Student: What part of the target does this nanobody cover?

Tutor: The target is a thioesterase family protein from Bacillales. The binder covers exposed strands, the charged turn between two of them, and a loop following a helix. Structures and outcomes here are all computed, not measured.

Student: Here is the target: MPEVFATGYLVGLLEWACIQAINPHLDFPRELTLGTHINVSHEAATSPGLEVIVRVKLTKVDGRRLEFEVEANDGIEIISRGTHERFVVDAKRFSEKATSKVNG

And the starting binder, our first lead: EVQLVESGGGVVQPGGSLRLSCAASGSDFSLYSVAWYRQAPGKQRELVALILGRRKAYSADSVKGRFTISRVNAKDTVYLQMNSLRPEDTALYYCYMGRLDKYPGPKYWGQGTLVTVSS

Computed backbone of the complex, before any changes:
């Protein structure tokens, strides 16, 4: 297995950073956000031991829809940039919808 | 039909303060998220501050600690208190409202109010 930073981990970090950025501005945990789109590059490999720094910026609000610009840097160069979209949802209502889908 | 009218823009020296107002008409204001955006010459419009419904205010990193968004639902008005103003804050400032209970749903923009920070 290669000893480099995988794209899956990068996407997870970017998503988590967006969640952390917005949660203080919600009625969390009654409200939460769901990821609905991600469009990012993984532009460079990162050796083990390097610290990955993620920056996110909320750029657009369209009702419940939130759009972020995201960027990652490994201390040497930018390794990722792009956009991420999240929707604000009511946790109880979302859970009820998921249960209804299984039962129906 | 919702209409948004901004006011309070003007010319101010660095370090000064301004308060922008955005008056809304025609709808139950409490059902909307409210925001301020700005657009400087030659730049893209950027989000400055936001309240998602009745939640805690958000301010962009570039203005955090200096700008505070607030709303008074009984007056159907959104405010932006702008302190410690800098030349880079010079921009046309726009009020935004978007409905929380629908997607896609109604959203509205004001015409903008100009803020100029210069010595």
């Amino acid at each position: 297995m290669p000893e480099v930073f995988a794209t899956g981990y990068l996407v997870g970090l970017l998503e988590w950073a967006c969640i952390q950025a917005i949660n203080p501005h919600l009625d969390f945990p009654r409200e939460l956000t769901l990821g609905t789109h991600i469009n990012v590059s993984h532009e460079a490999a990162t050796s083990p031991g390097l610290e990955v720094i993620v920056r996110v910026k909320l750029t657009k609000v369209d009702g419940r829809r939130l759009e972020f610009e995201v960027e990652a840097n490994d201390g040497i160069e930018i390794i990722s940039r792009g956009t991420h979209e999240r929707f604000v949802v009511d946790a109880k209502r979302f859970s009820e919808k998921a249960t209804s889908k299984v039962n129906g | 039909e919702v209409q948004l009218v901004e006011s309070g823009g003007g010319v101010v020296q660095p370090g000064g303060s301004l308060r922008l107002s955005c008056a809304a008409s025609g709808s139950d204001f409490s059902l909307y998220s409210v925001a301020w955006y700005r657009q400087a010459p030659g730049k893209q419009r950027e989000l400055v501050a936001l309240i998602l419904g009745r939640r805690k205010a958000y301010s962009a990193d570039s203005v955090k600690g200096r700008f505070t968004i607030s709303r008074v639902n009984a007056k159907d008005t959104v405010y932006l208190q702008m302190n410690s103003l800098r030349p880079e804050d010079t921009a046309l400032y726009y009020c935004y409202m978007g409905r929380l209970d629908k997607y896609p749903g109604p959203k509205y923009w004001g015409q903008g109010t100009l803020v100029t920070v210069s010595s």

How do they meet?

Tutor: Numbering each chain sequentially, the binder's CDR2 lies along target H25, L26 and D27, with R55 pairing with target E31. Its framework meets the target's K57 to V61 strand, and CDR3 reaches target D62, G63, R65 and F87.

Student: If Y58→F + Y96→F went into the binder, would the predicted complex be more or less stable?

Tutor: Far less stable. Binder Y58 rests against target H25 and L58, while Y96 hydrogen-bonds to the backbone of target G63. Phenylalanine keeps each ring but lacks the hydroxyl needed for such a bond. No reliable pose emerges, and neither edit can be singled out.

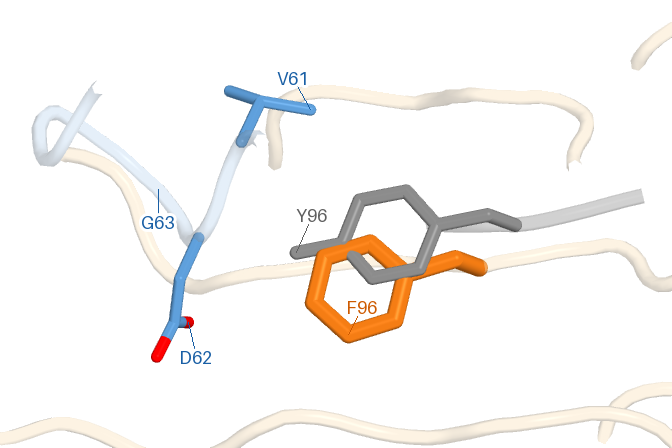
Y96→F beside target V61, D62 and G63, with the old side chain gray, the new one orange and target residues blue. The close-ups each come from a single predicted structure, whose polar contacts are dashed; a bond that most other predictions lack is treated as absent in the text.

Student: Is G98→R + L100→G predicted to be harmful or helpful?

Tutor: Very harmful, apparently. In CDR3, G98 grazes target G63, and L100 grazes G63 and R64. The variant has no dependable placement. Arginine may crowd the turn and repel R64, while the new glycine may loosen the loop.

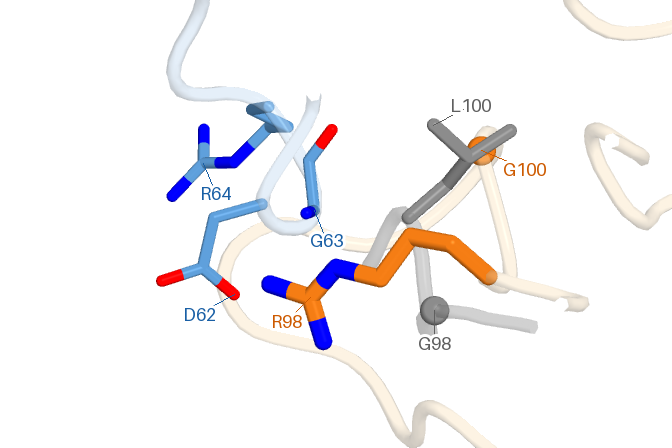
G98→R + L100→G near target D62, G63 and R64.

Student: Would the binder be expected to bind better or worse after A57→V + G98→L?

Tutor: Much worse. Binder A57 hydrogen-bonds through its backbone to target H25. Valine could keep that bond in principle, but both edits add bulk beside the target. Crowding is only a guess, since the pose becomes uncertain.

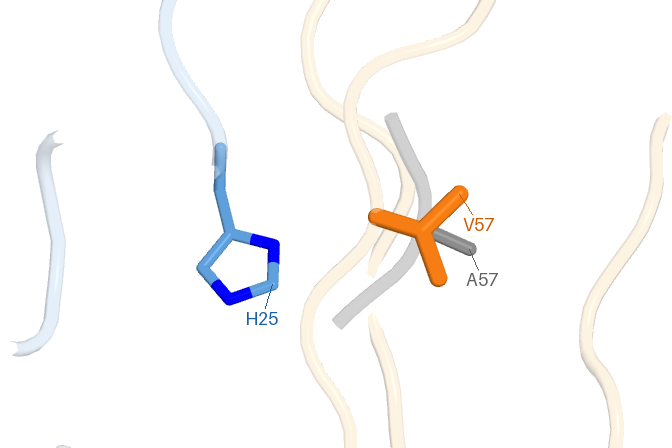
A57→V near target H25, with the variant laid onto the earlier design's pose.

Student: With A57→M + Y96→R, is modelled binding tightened or loosened?

Tutor: Greatly loosened, by the look of it. Methionine lengthens the side chain beside target H25, and arginine replaces the ring that bonds to target G63 with a flexible positive charge. Target D62 is a conceivable partner, but no trustworthy arrangement results.

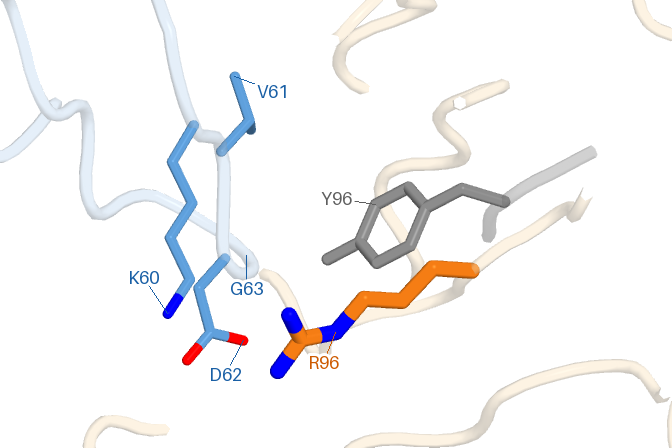
Y96→R beside target K60, V61, D62 and G63.

Student: Assume G98→A + Y103→L were introduced. Is binding predicted to drop?

Tutor: Yes, sharply. Binder Y103 lies against target D62, R65 and F87, and leucine lacks its flat aromatic face. The pose is again unresolved. Every replacement of G98 so far fares badly, hinting that the loop needs glycine, though each comes with another edit.

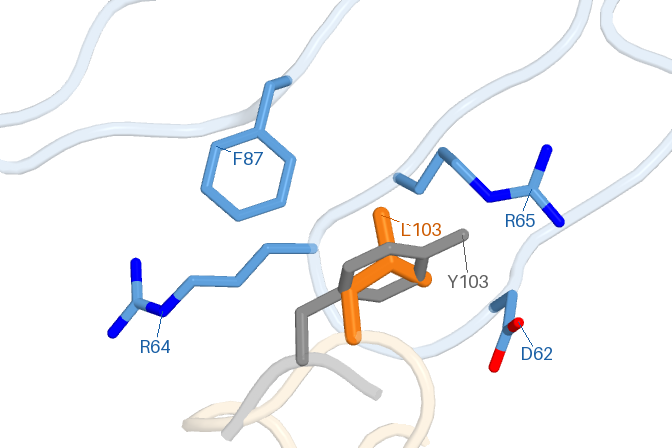
Y103→L near target D62, R64, R65 and F87.

Student: Would Y96→H + R99→N make the predicted complex more or less stable?

Tutor: More stable, and this becomes the current lead. H96 gives up the bond to target G63 and leans on D62, while binder S33 now bonds to the G63 backbone. N99 only skims G63 and R64, as arginine does. Removing a positive charge near target R64 may help, but the edits' effects can't be separated.

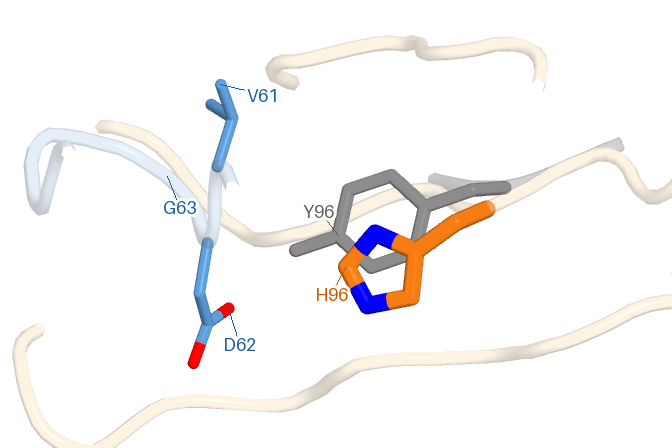
Y96→H beside target V61, D62 and G63.

Student: On that lead, is H96→F + L100→Y predicted to be harmful or helpful?

Tutor: Helpful, apparently, so both edits join N99 in the current lead. L100 touches target G63 and bonds through its backbone to R64. Y100 instead lies against R64 and E31, hydrogen-bonding to E31. Binder D101 gains a salt bridge with R64, and L52 meets target V61, while S33 loses G63. F96 trades contact with D62 for a faint touch on V61, making tyrosine the likelier, though unproven, contributor.

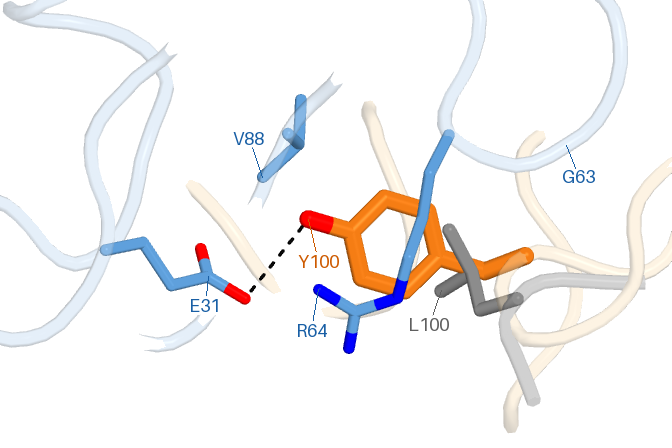
L100→Y among target E31, G63, R64 and V88.

Student: Would predicted binding be better or worse after Y100→M + K102→M?

Tutor: Far worse. M100 reaches target G63 and R64 but cannot supply tyrosine's hydrogen bond to E31, and binder D101 loses its salt bridge. K102 only brushes G63, and M102 finds no lasting partner. The visible losses center on position 100, though either edit could contribute.

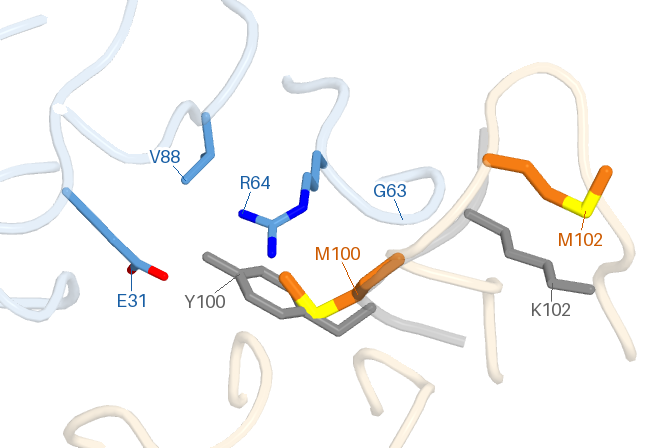
Y100→M + K102→M near target E31, G63, R64 and V88.

Student: Does L52→Y + Y58→T tighten or loosen modelled binding?

Tutor: It seems to loosen it greatly. Binder L52 nestles against target V61 and L66, where tyrosine may be too large. Threonine is probably too short to cover target H25 and L58 as Y58 does. With no convincing pose, both explanations remain inferences.

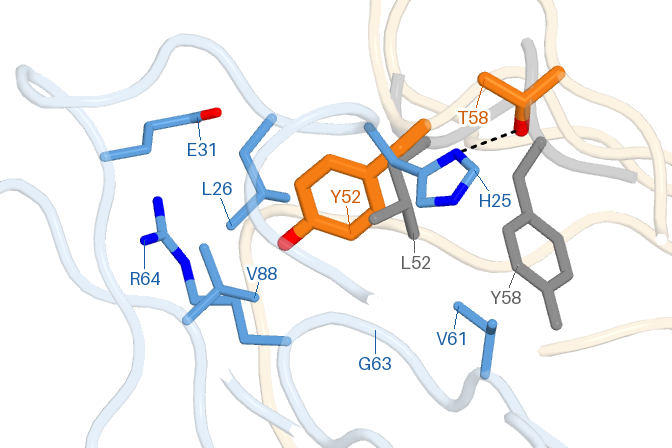
L52→Y + Y58→T near target H25, L26, E31, V61, G63, R64 and V88.

Student: Assume K56→V + G105→M. Is binding predicted to drop?

Tutor: Yes, steeply, with no settled pose. The contacts don't explain it: binder K56 hardly reaches target P24 and H25, and G105 has no consistent partner. The edits might disturb the shapes of the binder's loops.

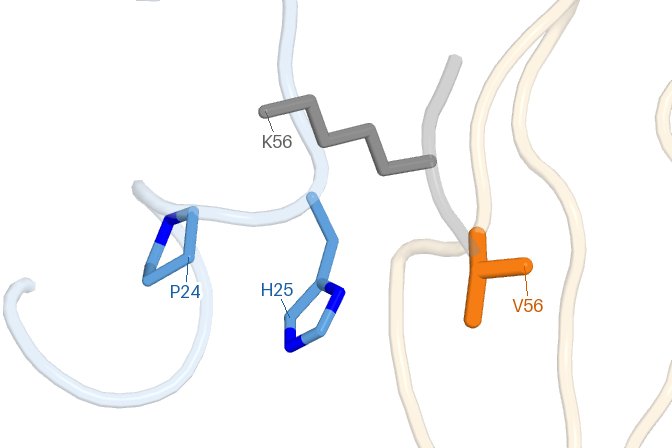
K56→V near target P24 and H25, with the variant laid onto the earlier design's pose.

Student: With Y100→L + Y103→D, would the modelled complex be more or less stable?

Tutor: Less stable. L100 returns to target G63 and the backbone-mediated bond with R64, losing E31, and binder D101's salt bridge goes. D103 forms its own salt bridge with target R65 and still touches F87, but loses D62. That new charge pair apparently cannot make up for the two tyrosines.

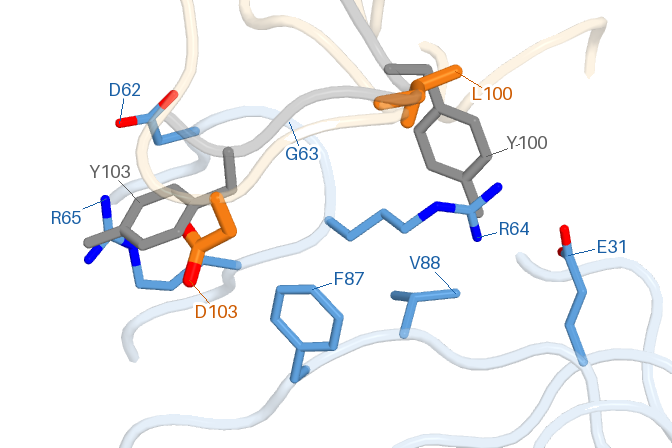
Y100→L + Y103→D among target E31, D62, G63, R64, R65, F87 and V88.

Student: Is A57→T + K107→N expected to be harmful or helpful?

Tutor: Harmful, apparently. T57 keeps the backbone bond to target H25, but binder R55 slips off H25 and L26. In CDR3, K107's salt bridge with target D62 becomes a neutral hydrogen bond from N107. Either the lost charge pairing or the CDR2 shift could be responsible.

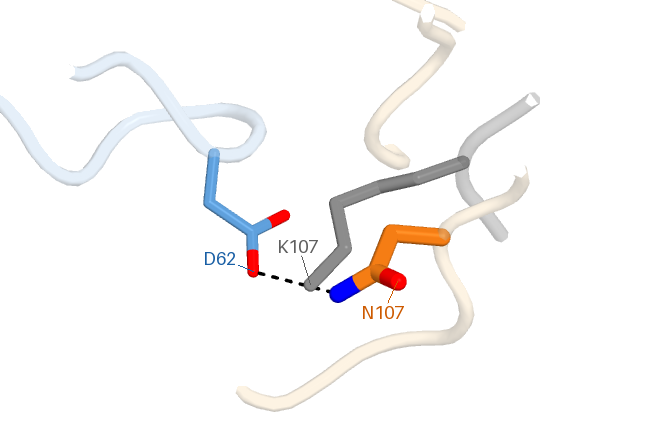
K107→N beside target D62.

Student: Would the binder be predicted to bind better or worse after L52→I + Y100→F?

Tutor: Worse. I52 keeps target L66 but exchanges V61 for I22 and L26. F100 lies against target R64 and V88, yet has no hydroxyl for E31, and binder D101 loses R64. This suggests a ring alone is insufficient, although the isoleucine clouds the comparison.

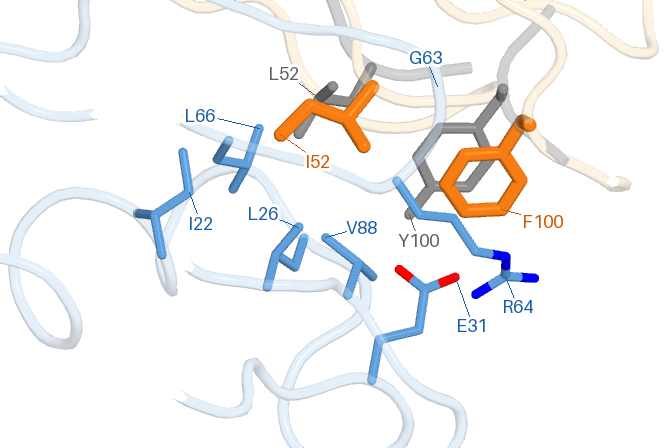
L52→I + Y100→F among target I22, L26, E31, G63, R64, L66 and V88.

Student: With A57→Y + Y103→W, is predicted binding tightened or loosened?

Tutor: Much loosened, by the look of it. Y57 retains the backbone bond to target H25, though binder R55 loses H25 and L26. W103 keeps only target F87, surrendering tyrosine's contact with D62 and hydrogen bond to R65. The larger ring seems to fit this spot poorly.

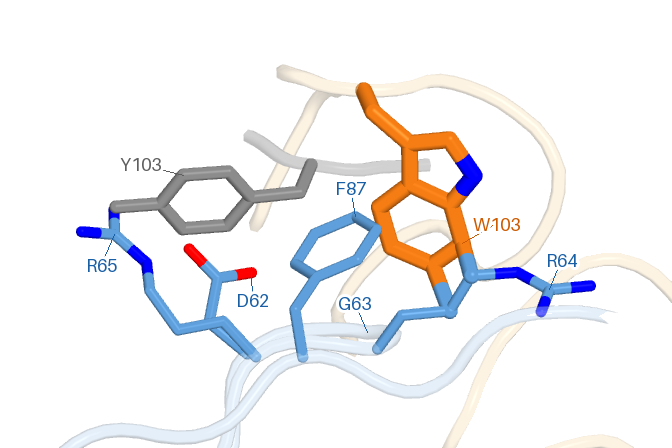
Y103→W near target D62, G63, R64, R65 and F87.

Student: Suppose L52→M + K56→G were introduced. Is binding predicted to drop?

Tutor: Yes, a long way. M52, like isoleucine, leaves target V61 for I22 and L26 while keeping L66. G56 scarcely meets target H25, and neighboring binder R55 loses both H25 and its salt bridge with E31. Glycine's flexibility might unsettle CDR2, as might the repositioned residue 52.

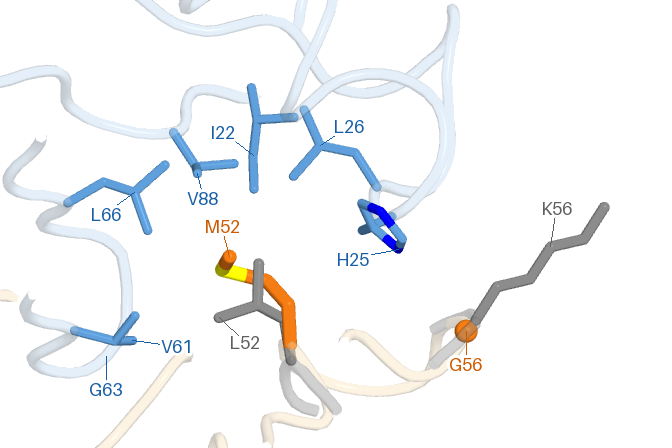
L52→M + K56→G near target I22, H25, L26, V61, G63, L66 and V88.

Student: Would L52→G + K56→V leave the predicted complex more or less stable?

Tutor: Far less stable. Glycine removes the hydrophobic side chain covering target V61 and L66, and valine puts a branched residue near P24 and H25. No credible pose remains. Both variants carrying V56 behave this way, so the missing leucine needn't be the whole cause.

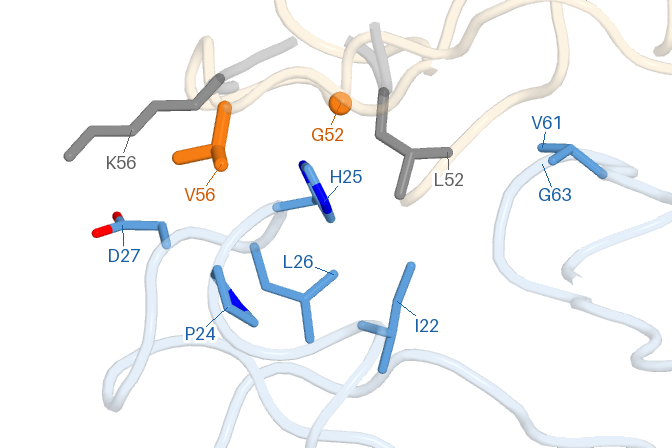
L52→G + K56→V near target I22, P24, H25, L26, D27, V61 and G63.

Student: Is L50→A + F96→L modelled as harmful or helpful?

Tutor: Harmful, apparently. A50 in CDR2 still touches target V61, and L96 skims it as phenylalanine does, so the direct contacts explain little. Smaller side chains may support the loops less well: binder R55 loses target H25, and D101 loses R64.

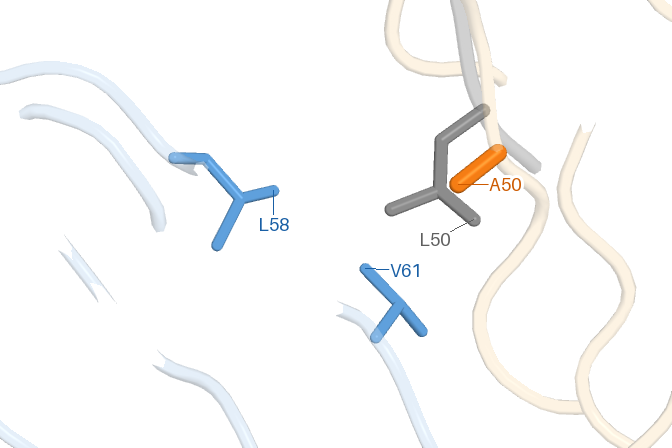
L50→A beside target L58 and V61.

Student: Would predicted binding be better or worse after Y100→M + Y103→F?

Tutor: Worse. M100 again misses target E31, and binder D101 again parts from R64. F103 keeps a ring against target R65 and F87 but loses D62 and the hydrogen bond to R65. Both tyrosine hydroxyls vanish together, so their shares are unknown.

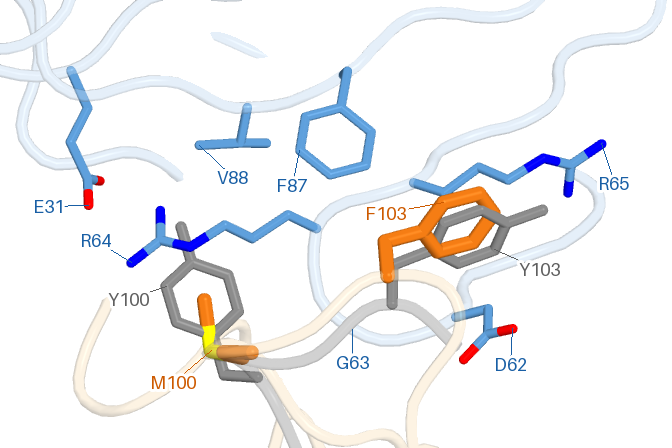
Y100→M + Y103→F among target E31, D62, G63, R64, R65, F87 and V88.

Student: Which design comes out best overall?

Tutor: The one carrying Y96→F + R99→N + L100→Y relative to the start. It is predicted to bind far better, with a confidently modelled interface.

Its sequence is: EVQLVESGGGVVQPGGSLRLSCAASGSDFSLYSVAWYRQAPGKQRELVALILGRRKAYSADSVKGRFTISRVNAKDTVYLQMNSLRPEDTALYYCFMGNYDKYPGPKYWGQGTLVTVSS

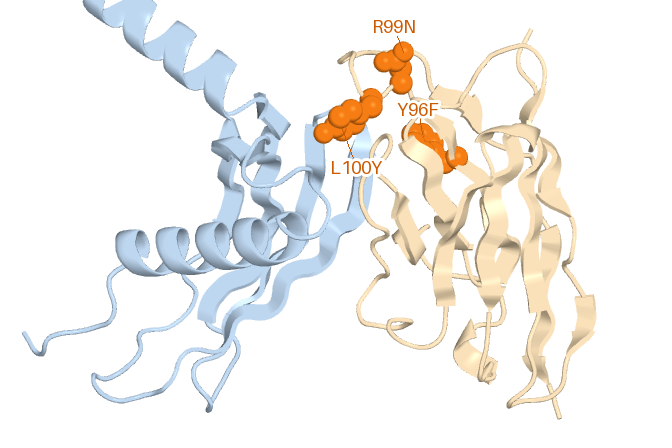
The whole final complex, with the target pale blue, the binder pale orange and side chains that differ from the start as orange spheres.

Student: So what does this target want from a binder?

Tutor: The predictions favor tyrosines at binder positions 100 and 103, each offering a ring and a hydroxyl. Y100 lies against target R64 and bonds to E31, while Y103 covers F87 and bonds to R65. Complementary charges surround them: binder R55 with target E31, D101 with R64, and K107 with D62.

Along the strands, they favor leucines at binder 47, 50 and 52 against target L58, T59, V61 and L66, with binder Y37 bonding to the V61 backbone. Target H25 is served by binder Y58's ring and the backbone of a small A57. Position 96 needs no hydroxyl in the final setting, and neutral N99 is accommodated.

They disfavor stripping the tyrosine hydroxyls, enlarging binder A57 or G98, reshaping L52, or replacing K56 despite its light contact. Since every step pairs two edits, these preferences are firmer for the combinations than for any single residue.